The target is a UBP-type zinc finger domain-containing protein from the Terrabacteria group: MPELLEVSEEQARAAYEKGCEECIKIGGQWVHLRMCLVCGKIGCCDSSPMTHATKHFQETSHAFERSLEPGETWKWNYETEEFLE

The starting binder was a nanobody (VHH): EVQLLESGGGEVQPGGSLRLSCAASGFTFSIYFMSWYRQAPGKQREWVSTISRRGSTLYAESVKGRFTISRDNAKNTLYLQMSSLRAEDTAVYYCATATKDGPSYPDYGLLYWGQGTLVTVKP

Predicted starting complex, target first:
Amino acid sequence: MPELLEVSEEQARAAYEKGCEECIKIGGQWVHLRMCLVCGKIGCCDSSPMTHATKHFQETSHAFERSLEPGETWKWNYETEEFLE
Amino acid sequence: EVQLLESGGGEVQPGGSLRLSCAASGFTFSIYFMSWYRQAPGKQREWVSTISRRGSTLYAESVKGRFTISRDNAKNTLYLQMSSLRAEDTAVYYCATATKDGPSYPDYGLLYWGQGTLVTVKP
């Protein structure tokens, strides 16, 4: 297992307020937010027009992310296609 | 057109069990994540459980160990086995298509909902 970031709920809430980094650069919109647990990049979910979180996995091979949506703590492994808690 | 039809609701005593079903049509069921949500009287709709296309599951903390989500892709059917039911489980239960990558709160343009099935747990 790669070493994953430990993210407190306070840190997750602050990250949620920042938004999808790549969407902000282009003036785009997101539906839900994810954080890469390898490097901390904040991206948008696959229901969003630009799917930046999945693109981040494709570009970096960082397979682990968590939801940033309020009240959610689940994680996702892109390689195994499994939820982690 | 997408259709989701829930069934199996009813009245049970505390500690009882029910099995909910959701018949799905109008889309390729086997490639979508599927979820159950519920709405108690006077409360906002809340997420209960999600199952990925490969069968990986997540549960809300309030139902862990008591509810089991499953799917039968050959029958285009989603299930929720509920056990150890409590009064606070009383709600209308909804089958929904989930987002492609998790149980996040639905975006109205990307989710479909069924009509719901009522579960009542007697005092």

The target site combined an aromatic patch (W74, W76, F83), acidic residues (D46, E72, E81) and a region formed by V31, H32, R34 and S47. Numbering runs sequentially along each chain, without an antibody scheme. All structures and binding outcomes here came from computation, and none was measured. Each variant was made from the best design so far, called the template, and compared with it. Substituted positions always belong to the binder.

## Variant 1

The substitutions were R to G at position 54, S to T at position 56 and S to Y at position 104. In CDR2, R54 had formed a salt bridge with target E81, and S56 had hydrogen-bonded to the target's F83 backbone. In CDR3, S104 had hydrogen-bonded to target R34 and E72.

This binder was predicted to underperform the template by a wide margin. No reliable pose emerged, so the cause was uncertain, though losing a salt bridge and crowding a small polar site were both plausible.

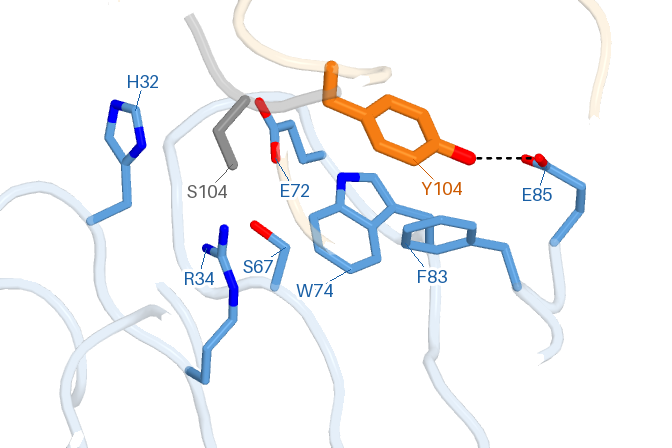
S to Y at position 104, with the old side chain gray, the new one orange and target residues, including H32, R34 and E72, blue. These views use one predicted model apiece and draw its polar contacts as dashes; the text goes by what most predictions agree on, which may be fewer bonds.

## Variant 2

Y to T at position 105 replaced a CDR3 ring that only grazed target H32 and E72.

The substitution was predicted to be roughly neutral for binding and was not kept. T105 made no lasting contact, suggesting that the ring had contributed little.

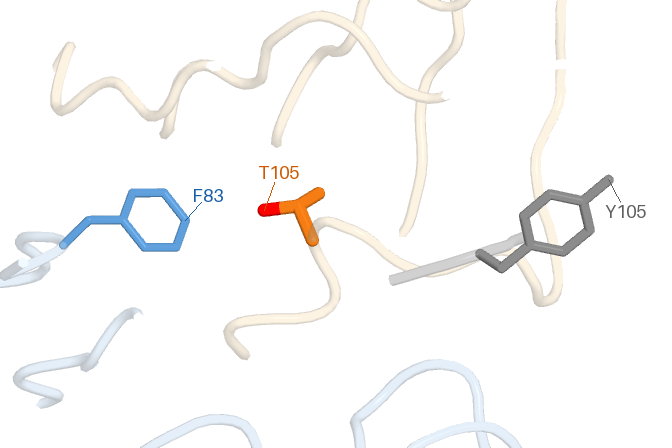
Y to T at position 105 with target F83, the old binder overlaid on the new pose.

## Variant 3

D to R at position 107 reversed the charge of a CDR3 residue resting against target V31.

Modelled binding stayed about flat, and the template stood. R107 had no steady partner, while binder S104 gained a hydrogen bond to target H32, perhaps offsetting the loss.

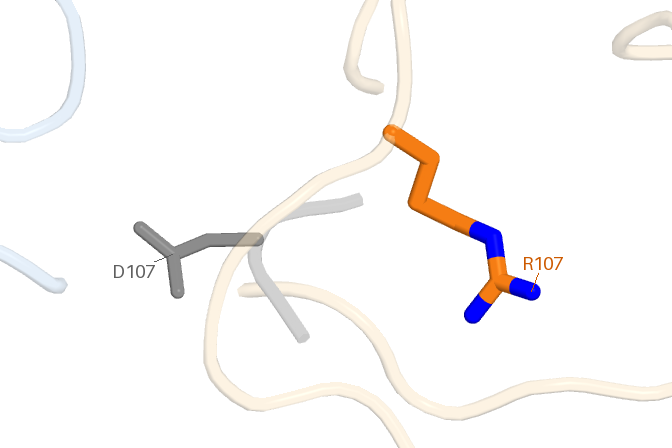
D to R at position 107, the old binder overlaid on the new pose, with no target residue near enough to draw.

## Variant 4

CDR3 received G to I at position 102 and L to Y at position 110. G102 had brushed target W74 and F83, and L110 had leaned on target S47.

This binder was predicted to outbind the template and replaced it. I102 packed against target W74, W76 and F83, and its backbone hydrogen-bonded to R34. Y110 reached target V31 as well as S47, and the backbone of binder Y105 bonded to target E72. Covering aromatic rings with a branched hydrophobic side chain probably helped, although neither substitution was tested alone.

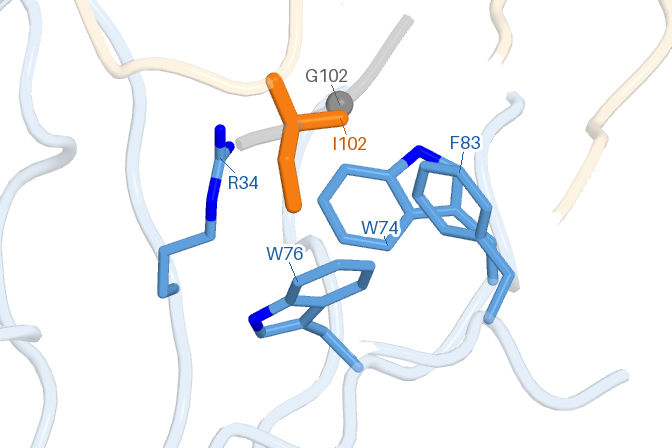
G to I at position 102, with target R34, W74, W76 and F83.

## Variant 5

This variant combined I to G at position 102, D to E at position 107 and Y to R at position 110. The old residues had touched the target's aromatic patch, H32, and V31 with S47, respectively.

The combination was predicted to be detrimental and was dropped. G102 hardly reached the patch, E107 and R110 held no contacts, and binder S104 lost target H32 and E72. Binder P103 settled against target W74 and F83, apparently without making up the difference.

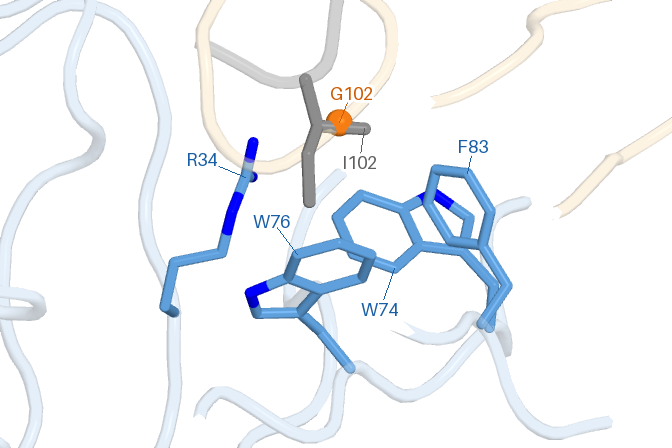
I to G at position 102, with target R34, W74, W76 and F83.

## Variant 6

The changes were R to G at position 54, A to M at position 98 and I to G at position 102. R54 had paired with target E81, I102 had covered the aromatic patch, and A98 had lacked a steady partner.

Computed binding fell sharply, and the template stayed. The binder could not be placed reliably, possibly because two separate anchors were removed at once.

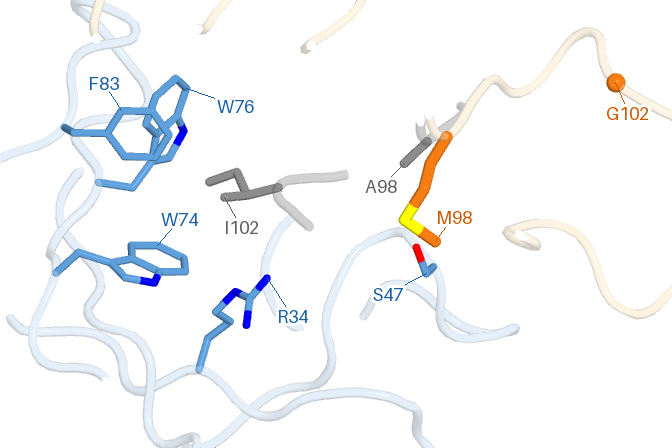
I to G at position 102 and A to M at position 98, overlaid on the earlier pose with target S47, W74, W76 and F83.

## Variant 7

Y to L at position 105 altered a residue whose backbone hydrogen-bonded to target E72.

This binder was expected to roughly match the template and was not adopted. L105 kept the bond, which needs no particular side chain. Binder D101 lost its bond to the target's D46 backbone but also escaped that residue's like charge, changes that may have cancelled.

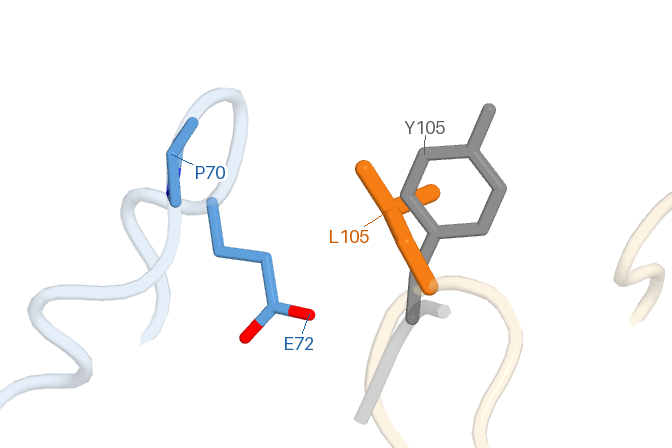
Y to L at position 105, with target P70 and E72.

## Variant 8

P to G at position 103 and P to Y at position 106 accompanied Y to L at position 105. P103 had made no stable contact, Y105 had bonded to target E72, and P106 had skimmed target H32.

The set was predicted to benefit binding and became the template. The G103 backbone hydrogen-bonded to target R34, L105 packed against E72 and W74, and Y106 lay against E72. Binder D107 and Y110 gained contacts with target H32, while I102 lost target W76. Since leucine alone had been neutral, replacing the rigid prolines may have let the loop fit more closely.

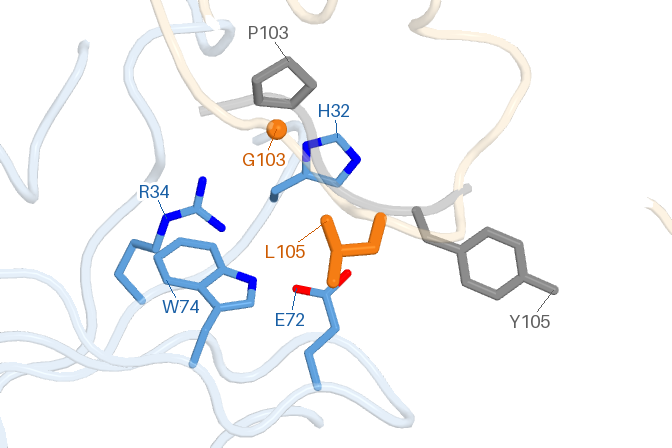
Y to L at position 105 and P to G at position 103, with target H32, R34, E72 and W74.

## Variant 9

The substitutions were Y to S at position 32, S to A at position 52 and A to N at position 98, one in each CDR. Only S52 had held a steady contact, with target W76.

Predicted binding rose, and all three were carried forward. A52 touched target W76 and F83, N98 hydrogen-bonded to target S47, and S32 stayed unengaged. A methyl group suits aromatic neighbours and an amide suits a hydroxyl, so either could have helped.

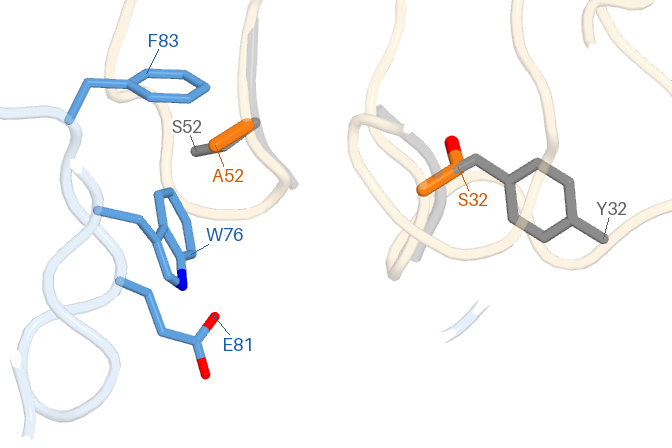
S to A at position 52 and Y to S at position 32, with target W76, E81 and F83.

## Variant 10

This variant carried L to Y at position 58, K to L at position 100 and D to N at position 101. L58, in CDR2, had rested on target W74 and F83, and K100 had grazed S47. D101 had a salt bridge to target R34 and hydrogen bonds to S47 and the D46 backbone.

The binder was predicted to fall far short of the template and was discarded. It had no dependable pose to explain this, but the lost charge at 101 and extra bulk at 58 were possible causes.

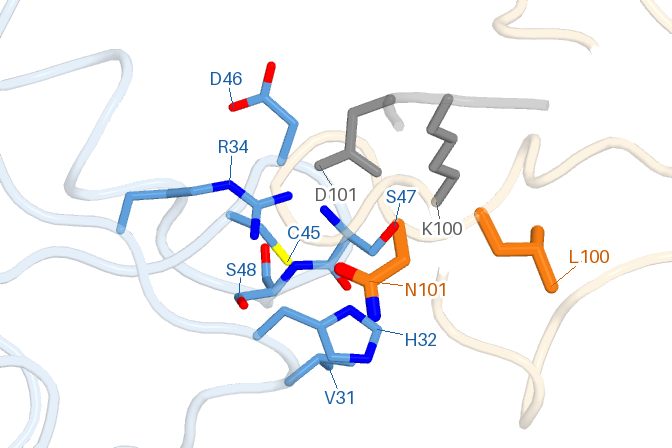
D to N at position 101 and K to L at position 100, overlaid on the earlier pose with target R34, D46 and S47.

## Variant 11

L to H at position 58 came with L to V at position 105 and Y to M at position 106. L58 had contacted target W74 and F83, while the other two had spanned target G71, E72 and W74.

The set was modelled as strongly detrimental and was dropped. H58 kept its partners, but V105 and M106 touched only the aromatic patch, and binder G103 lost its bond to target R34. Releasing E72 and R34 probably cost more than the new packing returned.

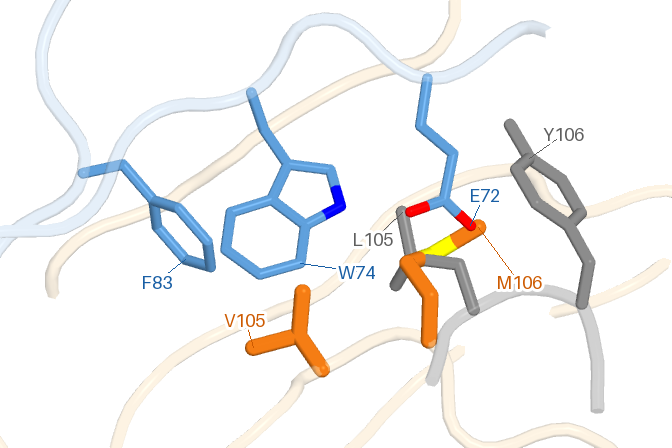
L to V at position 105 and Y to M at position 106 with target E72, W74 and F83, the old binder overlaid on the new pose.

## Variant 12

The changes were R to N at position 54, L to D at position 58 and N to I at position 98. The old residues had engaged target E81, W74 with F83, and S47, respectively.

Expected binding dropped steeply, leaving the template in place. No trustworthy pose was found. Each change plausibly spoiled a match, by removing a charge pair, setting an acid beside aromatic rings or deleting a hydrogen-bonding amide.

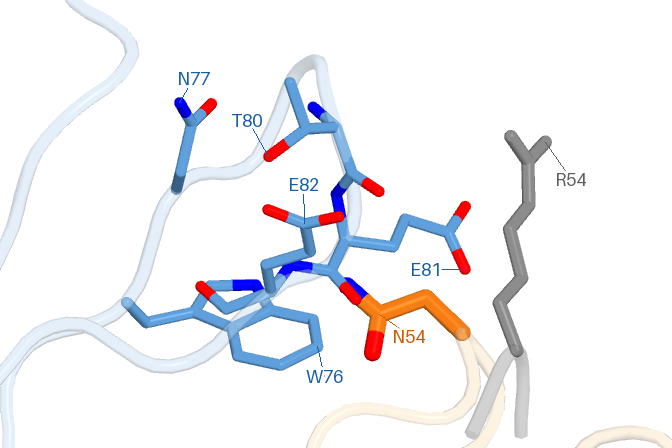
R to N at position 54, overlaid on the earlier pose with target W76, T80, E81 and E82.

## Variant 13

CDR2 received R to K at position 53, R to A at position 54 and L to I at position 58. Both arginines had formed salt bridges with target E81, and L58 had touched target W74 and F83.

This binder was predicted to trail the template badly and was not kept. K53 and I58 preserved their contacts, and binder K64 paired with target E85, but A54 had no partner. Losing R54 was the likeliest cause, though it was not isolated.

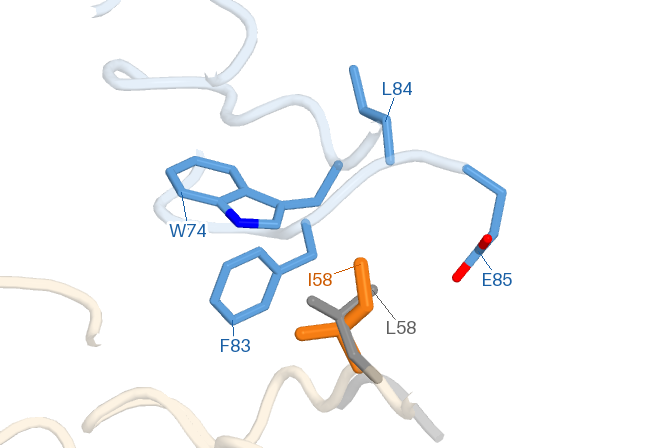
L to I at position 58, with target W74, F83, L84 and E85.

## Variant 14

Y to L at position 108 changed a CDR3 residue with no persistent target contact.

The substitution was predicted to be beneficial and entered the template. L108 had no steady partner either, so the contacts did not explain the gain.

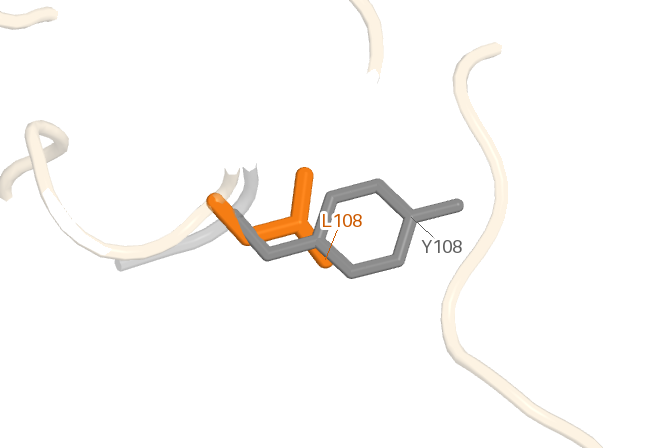
Y to L at position 108, with no target residue near enough to draw.

## Variant 15

This variant joined N to A at position 98, L to Y at position 105 and D to E at position 107. The old residues had hydrogen-bonded to target S47, E72 and H32, respectively.

Modelled binding went far down, and the template was retained. Y105 kept the leucine's contacts, but A98 and E107 lost their hydrogen bonds, and binder Y110 left target H32. This suggested that polar side chains of the proper length mattered here.

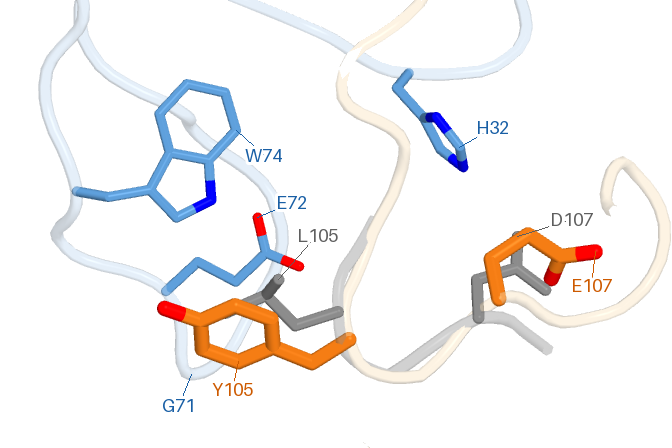
L to Y at position 105 and D to E at position 107, with target H32, G71, E72 and W74.

## Variant 16

The substitutions were L to W at position 58, L to N at position 105 and Y to Q at position 106. Together the old residues had covered target G71, E72, W74 and F83.

The combination was predicted to be highly detrimental and was rejected. The pose was too uncertain to interpret, though tryptophan may have crowded the patch while the amides offered less nonpolar surface.

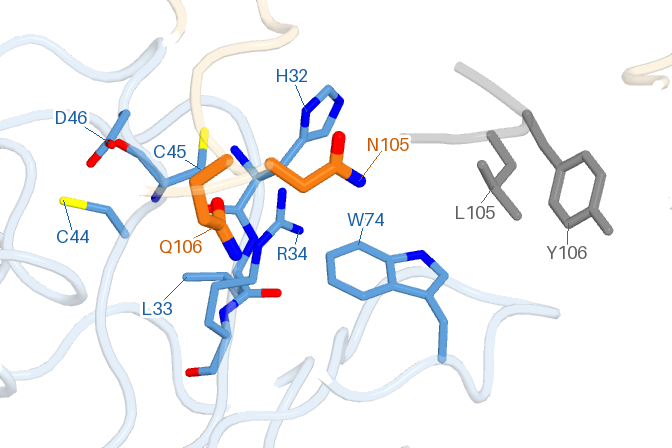
Y to Q at position 106 and L to N at position 105, overlaid on the earlier pose with target H32, R34, D46 and W74.

## Variant 17

F to N at position 33, in CDR1, came with R to W at position 53 and I to N at position 102. F33 and I102 had shared the target's aromatic patch, and R53 had paired with target E81.

This binder was predicted to underperform the template greatly and was set aside. The pose shifted: N33 retained only target F83, N102 disengaged, and W53 met target E81 with a hydrogen bond and packing in place of a salt bridge. Polar amides were probably poor cover for the aromatic rings.

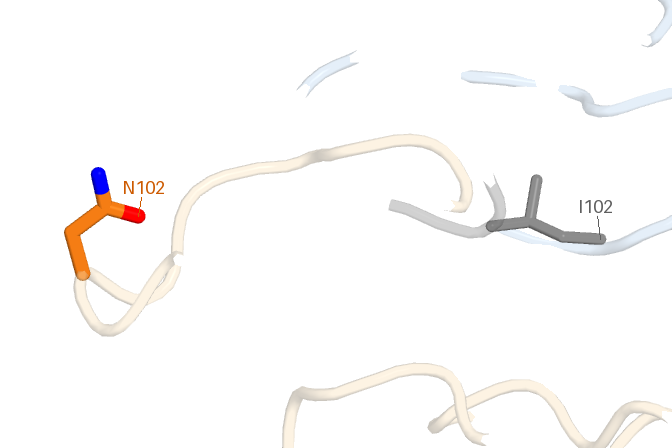
I to N at position 102, the old binder overlaid on the new pose, with no target residue near enough to draw.

## What the predictions favor

The best design was variant 14, which also carried the substitutions of variants 4, 8 and 9 and was predicted to bind far better than the start: EVQLLESGGGEVQPGGSLRLSCAASGFTFSISFMSWYRQAPGKQREWVSTIARRGSTLYAESVKGRFTISRDNAKNTLYLQMSSLRAEDTAVYYCATNTKDIGSLYDLGYLYWGQGTLVTVKP

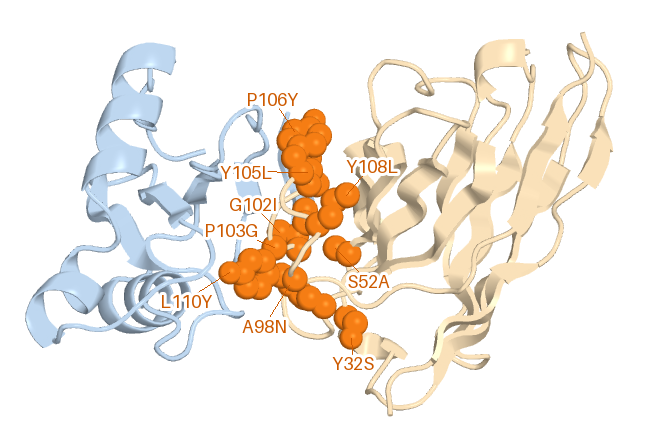
The final complex, with the target pale blue, the binder pale orange and side chains that differ from the start as orange spheres.

The predictions favor hydrophobic cover for target W74, W76 and F83, supplied by binder F33, A52, L58, I102 and L105. Beside it, they favor positive side chains at 53 and 54 facing target E81, with S56 bonding to the target's F83 backbone.

In CDR3, they favor a loop whose backbone reaches target R34 and E72, as it did with G103, L105 and Y106 together. Short polar residues complete the fit: binder N98, D101, S104 and D107 hydrogen-bonded to target S47, D46, E72 and H32, respectively. Binder Y110 covered target V31 and H32, and leucine was preferred to tyrosine at 108 for no evident reason.

The predictions argue against removing R54, putting glycine or a polar residue at 102, or giving up the hydrogen bonds to target S47 and H32. Every variant that replaced L58 also had much weaker predicted binding. These warnings all rest on combined substitutions, so the share of any single position remains an inference.